# Minibinder design review: a Klosneuvirinae superoxide dismutase copper chaperone

The target was the superoxide dismutase copper chaperone from Klosneuvirinae, possibly a single domain of it.

Target sequence: MGNSVTKNAIAQIRSHDDTRVLGYIHIDTLDNGNTYIHGELSGLSPGKHAIHIHEKGNPQKCCSGLGDHYNPFNKQHGDRTAIDMYGNKMRHVGDLGNIIVKNDGSCKFAFEDDLVKITGQYSVIGRSIVIHENEDDLGLTNHPDSKKTGNSGKRIAYGIIGYA

Starting minibinder: QERVIKMKYDIEKLRKEIEEIESDDKYKNSKVIFKLTNEKGKVVDLSVIVYKDGVYYKLVDEDGVDTQIDDKDDILGMLKVLLK

A model of the two together, with the target as the first chain:
Amino acid sequence: MGNSVTKNAIAQIRSHDDTRVLGYIHIDTLDNGNTYIHGELSGLSPGKHAIHIHEKGNPQKCCSGLGDHYNPFNKQHGDRTAIDMYGNKMRHVGDLGNIIVKNDGSCKFAFEDDLVKITGQYSVIGRSIVIHENEDDLGLTNHPDSKKTGNSGKRIAYGIIGYA
Amino acid sequence: QERVIKMKYDIEKLRKEIEEIESDDKYKNSKVIFKLTNEKGKVVDLSVIVYKDGVYYKLVDEDGVDTQIDDKDDILGMLKVLLK
């Protein structure tokens, strides 16, 4: 039984039709046990785009084969920092908010997260990162999909999360 | 060591404020938060975080953008889109 622990994961992000590589997203384990999620992408339209971790890493029937947002604790869709009045997380594990794409089609982002893990029972290894056409409304609107998916629209880019 | 500055978004004025923070030793090991508003009422928080070994920029808006990077031009490019 192996006991080595990987500290790094990576996803190559490609367009939904697999014709372009947009860049890479890294998920690194920090010394405090949280993860550092960071990436650099290009070829996206300017503005906000939802970013989520989806449950499955199967791109066949792209992109429905990636499944829904990774939600092992059966929560509603929410902002990455959303909590209830008792301090409990009110988000899917896969709910990572929005990235902001500059006018030249590029974006860079980096943040720390305390729910996403690359080891243990709830590891995201083998699952997918998905970029959506629209921004995530964070579960905060009256749209019927708001509490489910953030009303984020089509899945326009994806990558499968593997050990680095 | 945390200071908050509310200002109307003006990229050239903001750039000058950031340059002053980066050049003045009194800001070392401190954090300056700009609460930026545009004429449409959109609000974005830009934190300039000065460590001993470098400067980081944290950008947070009310719509789920939350990032911290060490590249000033990338942050300003993001602000241009967010506060358009």

All structures and binding effects here were computed, and would need confirming by experiment.

## Strand 5 and its surroundings

The first candidate combined the swaps E62G and I69D, which were predicted to enhance affinity for the target. On binder strand 5, Ile69 had rested against target Lys108 and Phe109. Aspartate gave up the phenylalanine but stayed against the lysine and formed a salt bridge with it. In the preceding binder loop, Glu62 had only grazed target Leu138, and glycine made no lasting contact. Binder Gln68 also settled against target Ala110, while binder Asp63 lost its salt bridge to target Lys48 and its unfavorable proximity to target Glu135. The new charge pair was a plausible source of the gain, though neither swap was tested alone. Both were carried forward in the incumbent, the best design so far.

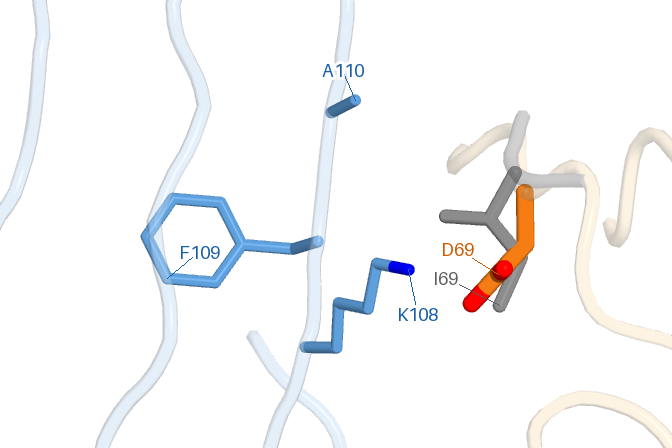
The I69D swap beside target Lys108, Phe109 and Ala110, with the old side chain in gray, the new one in orange and target residues in blue. Only one of the repeated predictions is pictured each time, with dashes for its possible hydrogen bonds; some don't hold up in repeat predictions, and the text doesn't count them.

Under Q68M and M78W, the modelled interface became much weaker. At binder position 68, methionine kept the backbone hydrogen bond to target Ala110 but lost the packing against it. On binder helix 2, Met78 had lain against target Ile100, and tryptophan reached Lys102 and Lys108 as well. Binder Asp69 meanwhile stopped packing against that Lys108. The rigid ring may have crowded the site, but the two swaps could not be judged separately.

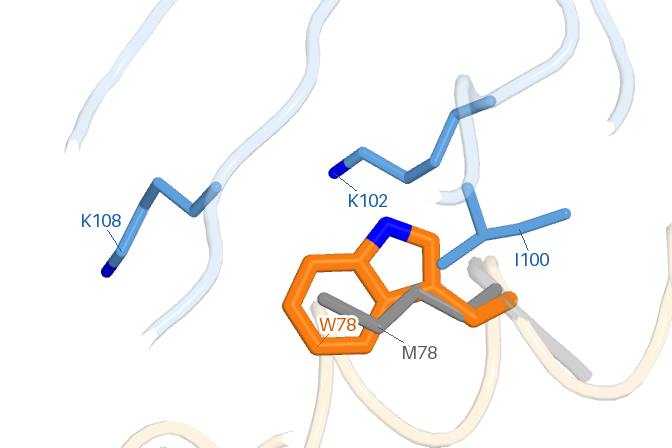
The M78W swap with target Ile100, Lys102 and Lys108.

Predicted engagement of the target by the T67V and D69E candidate waned. Binder Thr67 had packed against target Phe109 and hydrogen-bonded to the backbone of target Ala110. Valine, similar in shape but lacking a hydroxyl, kept only the packing. Glutamate at binder position 69 still touched target Lys108 but no longer formed the salt bridge. Each swap removed a polar interaction, so either could have contributed.

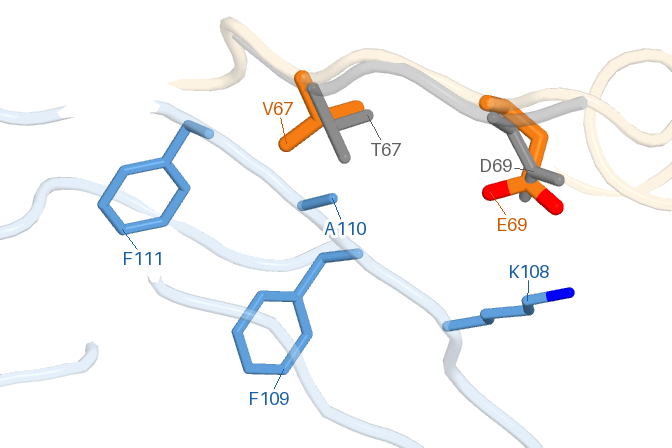
The T67V and D69E swaps along target Lys108, Phe109, Ala110 and Phe111.

The G64R candidate's predicted affinity sank far below the incumbent's. Gly64, in the binder loop, had made a backbone-to-backbone hydrogen bond with target Asn98. Arginine lost it, reaching instead to target Leu138 and to Asp79, with which it formed a salt bridge. Binder Asp63 also lost its bond to Asn98, and binder Thr67 and Gln68 no longer packed against target Phe109 and Ala110. Glycine allows backbone shapes that other residues resist, and the loop probably needed that freedom more than an extra charge pair.

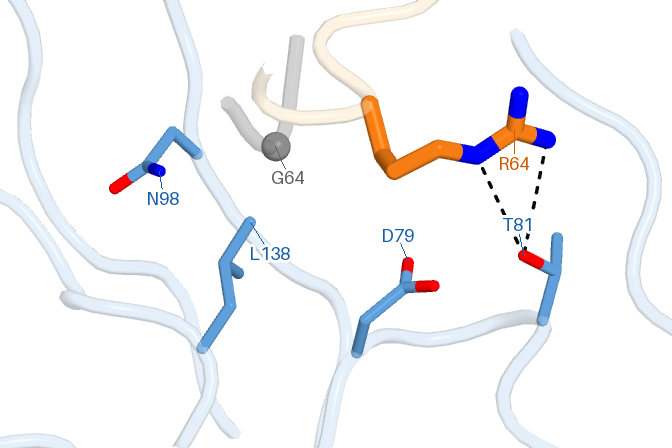
The G64R swap among target Asp79, Thr81, Asn98 and Leu138.

## Helix 2 and the region around target Arg80

With M78W and V81H in place, the binder was expected to hold the target far more loosely. Binder Met78 and Val81 had both covered target Ile100, with the valine also touching target Lys102. The candidate had no reliable binding pose, so its contacts could not be read. Two rings, one of them polar, may have fitted this nonpolar patch poorly. Tryptophan at position 78 had again accompanied a large loss, though again with a second swap.

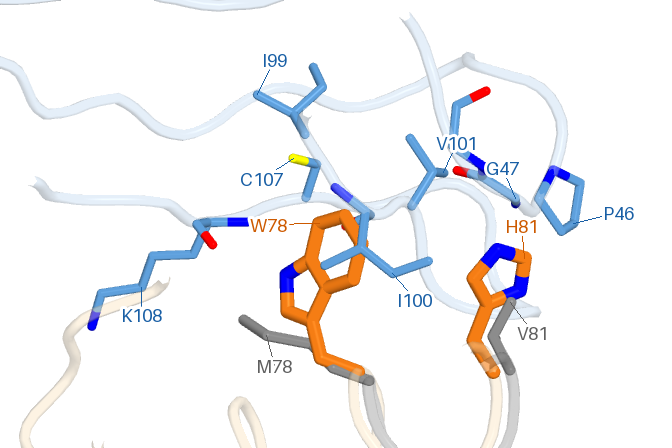
The M78W and V81H candidate laid onto the incumbent's pose, near target Lys48, Ile100, Val101 and Lys108.

The D66E swap reduced computed affinity for the target. Asp66, on binder strand 5, had formed a salt bridge with target Arg80. Glutamate preserved it and added packing against target Phe111. Binder Gln68 gained a hydrogen bond to target Tyr36, and binder Met78 reached target Lys102 and Lys108, but binder Asp70 lost a salt bridge to Lys108. The longer acid may have shifted the strand, although the contacts did not clearly explain the decline.

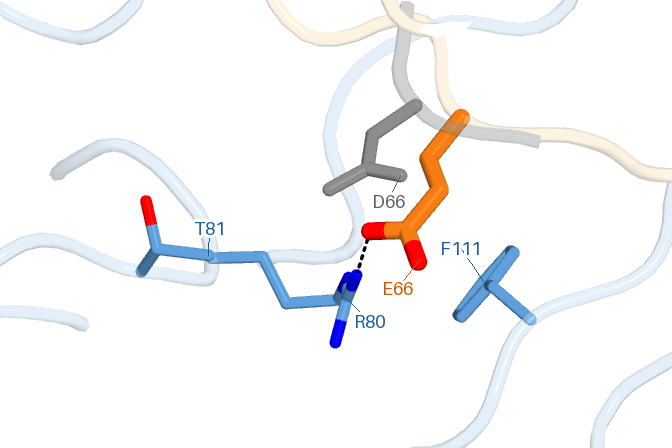
The D66E swap with target Arg80, Thr81 and Phe111.

Under D66Y, the interface was predicted to become much weaker. Tyrosine could not replace the salt bridge to target Arg80 and only brushed target Ala110 and Phe111. Binder Asp63 and Gly64 lost their backbone hydrogen bonds to target Asn98, and binder Asp74 lost its salt bridge to target Lys108. A new contact between binder Val81 and target Gly47 was little compensation. Taken with the glutamate result, this suggested that position 66 needed both a negative charge and a short side chain.

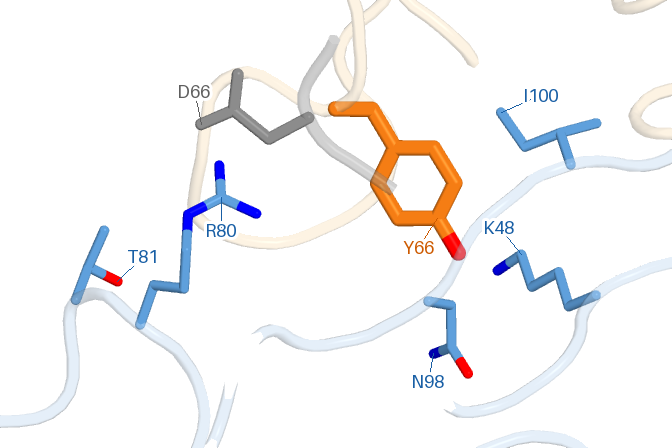
The D66Y swap with target Lys48, Arg80, Thr81, Asn98 and Ile100.

Modelled engagement by the Q68V and D74E candidate fell off. Valine at binder position 68 retained the backbone bond and the packing with target Ala110. On binder helix 2, Asp74 had formed salt bridges with target Lys102 and Lys108. Glutamate kept the bridge to Lys102 but merely lay against Lys108, which also lost its bridge to binder Asp70. The visible damage centered on that lysine, although the paired swaps left the cause open.

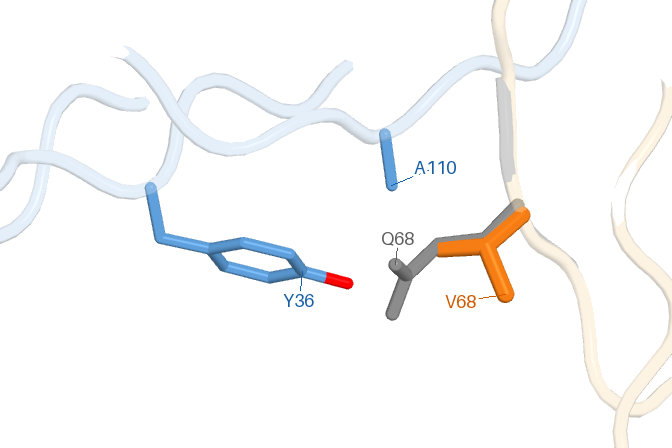
The Q68V swap beside target Tyr36 and Ala110.

## The loop and helix around target Lys48 and Ile100

The D63R and G77S candidate's computed affinity dropped below the incumbent's. In the binder loop, arginine kept Asp63's backbone hydrogen bond to target Asn98 and added a backbone bond to target Lys48. It also put a positive charge beside that lysine, even as binder Lys42 ceased to sit close to it. On binder helix 2, Ser77 pressed against target Lys102, which glycine had scarcely reached. Binder Met78 gained contact with target Lys102 and Lys108, while binder Asp74 lost its bridge to Lys108. Repulsion and the lost bridge were both plausible costs, and neither swap was isolated.

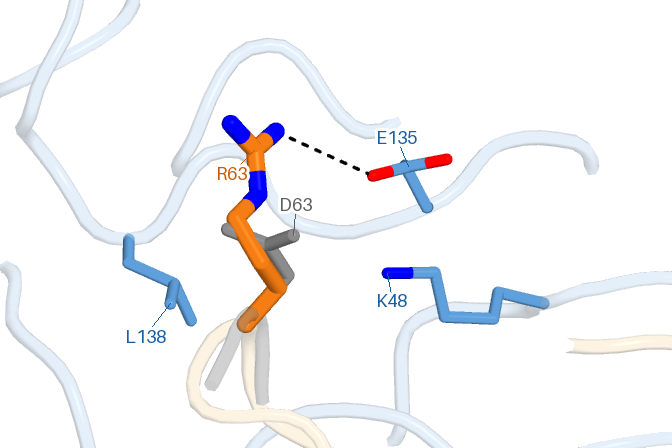
The D63R swap with target Lys48, Glu135 and Leu138.

Once M78V was introduced, the binder was predicted to bind much more loosely. Valine still touched target Ile100 and added target Lys102, and binder Asp63 gained a backbone bond to target Lys48. However, binder Asp74 lost its bridge to target Lys108, and binder Leu82 came away from Lys48. Valine is short, branches near the backbone and suits helices less well than methionine, so it may have altered how helix 2 sat. The tryptophan candidates were also consistent with a preference for a flexible, unbranched side chain here.

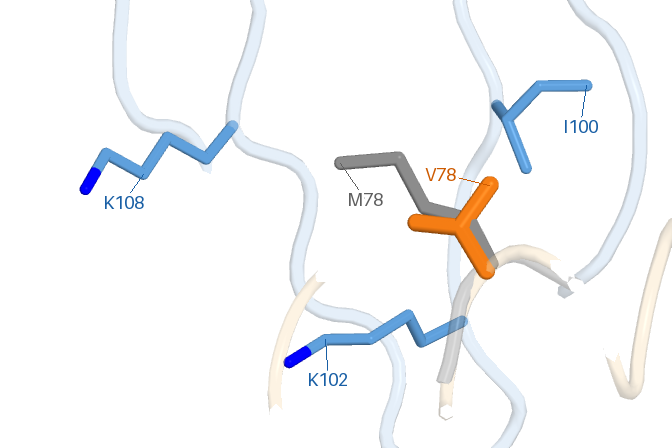
The M78V swap with target Ile100, Lys102 and Lys108.

The D63S and T67S swaps sharply reduced predicted affinity. Binder Ser63 kept the backbone bond to target Asn98 and gained packing and a hydrogen bond with target Lys48. Binder Ser67 preserved threonine's contacts with target Phe109 and Ala110. Elsewhere, binder Gln68 stopped packing against Ala110, and binder Asp74 lost its bridge to target Lys108. Serine favors strands less than threonine does, which may have loosened strand 5, but the contacts at the swapped positions did not explain so large a loss.

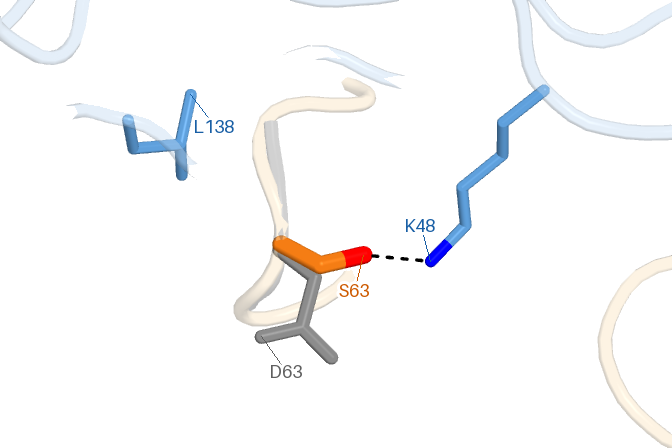
The D63S swap beside target Lys48 and Leu138.

Under L82Y, the computed interface weakened greatly. Leu82, on binder helix 2, had rested against target Lys48 and Ile100. With tyrosine there, no dependable pose emerged. The larger ring and its hydroxyl probably did not fit the space that leucine had filled.

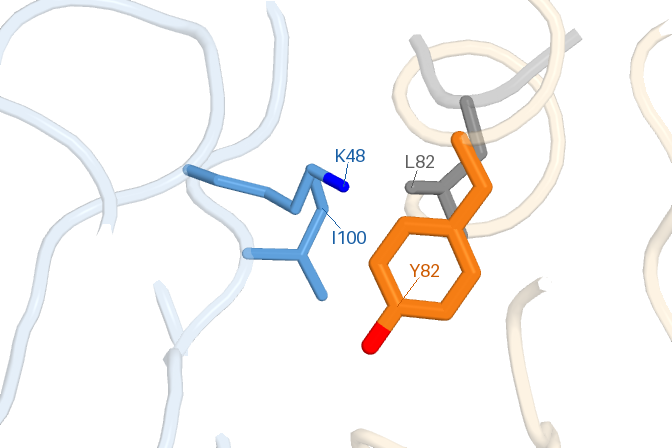
The L82Y candidate laid onto the incumbent's pose, beside target Lys48 and Ile100.

## The binder's acids and the target's basic residues

Predicted engagement by the D66A and D74E candidate fell steeply. Alanine removed the binder acid that had paired with target Arg80, while glutamate lengthened the one that had bridged target Lys102 and Lys108. The complex could not be modelled with confidence. Disturbing separate charge anchors together may have left too little to orient the binder.

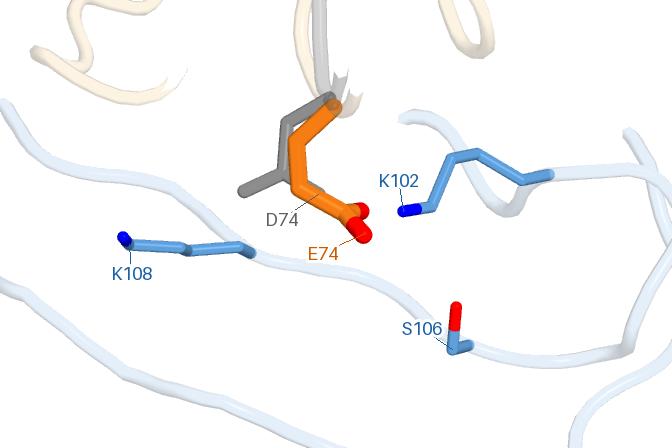
The D74E swap laid onto the incumbent's pose, with target Lys102, Ser106 and Lys108.

With D74E alone, expected affinity sank below the incumbent's. As in the Q68V pairing, binder Glu74 bridged target Lys102 but only packed against target Lys108, and binder Asp70 lost its bridge to Lys108 too. Aspartate's shorter reach apparently placed the charge better between the lysines. This swap could therefore account for the decline seen with Q68V, while the steeper fall with D66A pointed to an added cost from removing Asp66.

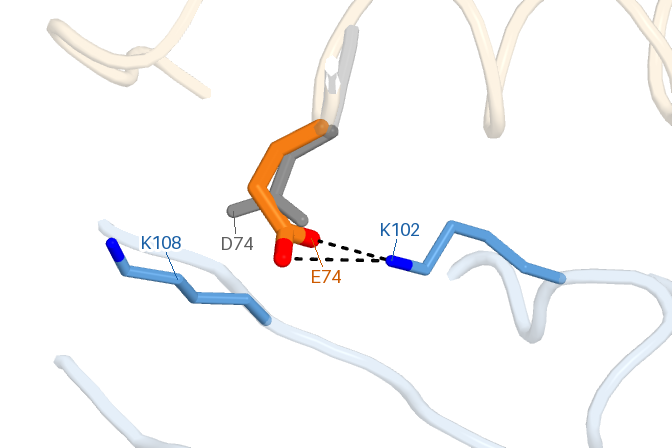
The D74E swap with target Lys102 and Lys108.

Once D63G was made, the binder was predicted to bind the target more tightly. Binder Asp63 had held a backbone hydrogen bond to target Asn98, but had not formed a salt bridge with target Lys48 since the first candidate. Glycine kept the Asn98 bond and added a backbone bond to Lys48, with no contacts lost elsewhere. The arginine candidate had made the same backbone bonds, so these were not sufficient on their own. Glycine probably let the loop settle without a side chain to accommodate. This candidate became the incumbent.

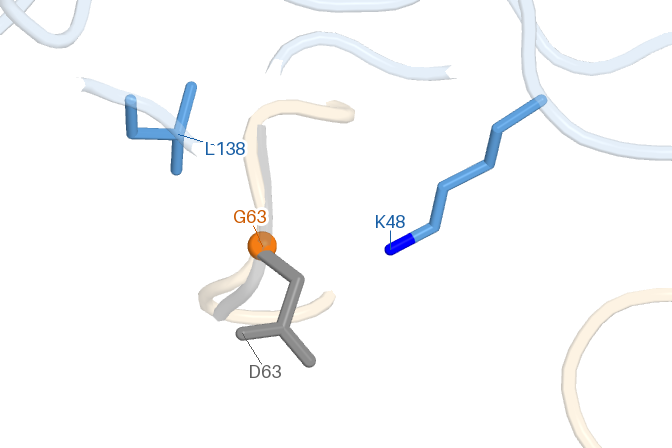
The D63G swap beside target Lys48 and Leu138.

The D61T and V81I swaps greatly reduced computed affinity. In the binder loop, Asp61 had formed a salt bridge with target Lys48, which neutral threonine could not reproduce. On binder helix 2, isoleucine added bulk where Val81 had met target Ile100 and Lys102. No trustworthy pose was found, and the loss could not be assigned to either swap.

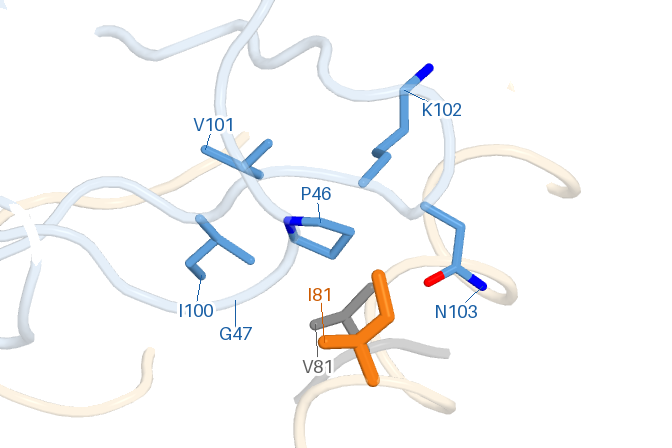
The V81I swap laid onto the incumbent's pose, near target Gly47, Ile100, Lys102 and Asn103.

## The interface as a whole

The best design carried E62G, D63G and I69D. It was predicted to bind better than the starting minibinder, with a confidently modelled interface.

Final minibinder: QERVIKMKYDIEKLRKEIEEIESDDKYKNSKVIFKLTNEKGKVVDLSVIVYKDGVYYKLVDGGGVDTQDDDKDDILGMLKVLLK

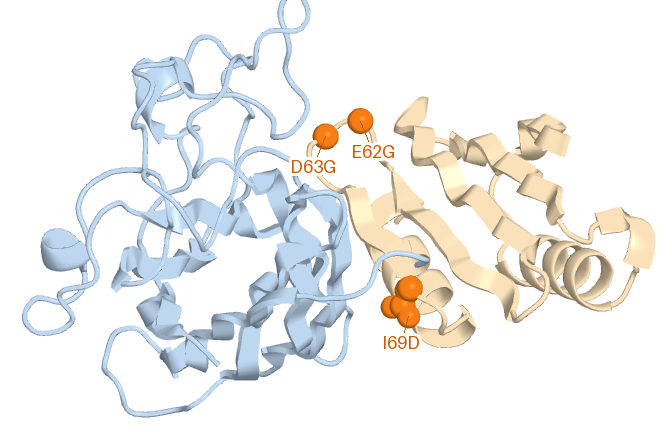
The final complex, with the target in pale blue, the binder in pale orange and the side chains that differ from the start as orange spheres.

The predictions favored short acids facing the target's basic residues: binder Asp61 at Lys48, Asp66 at Arg80, Asp69 at Lys108, and Asp74 between Lys102 and Lys108. The evidence was clearest at positions 66 and 74, where even glutamate alone fared worse.

They also favored a close backbone fit. Binder Gly63 and Gly64 bonded to target Asn98, with Gly63 also reaching target Lys48. On strand 5, binder Thr67 supplied a hydroxyl for the backbone of target Ala110 and packed against target Phe109, while binder Gln68 paired with Ala110 through its own backbone.

Around target Ile100, the preferred cover was nonpolar and moderate in size: binder Val65, Met78, Val81 and Leu82. The predictions argued against aromatic rings on this face of helix 2, valine at binder position 78, arginine in the glycine loop, and lengthening or removing the acids. Extra contacts were a poor guide, since several candidates gained them while losing an established backbone bond or a salt bridge to target Lys108, and were predicted to bind more weakly.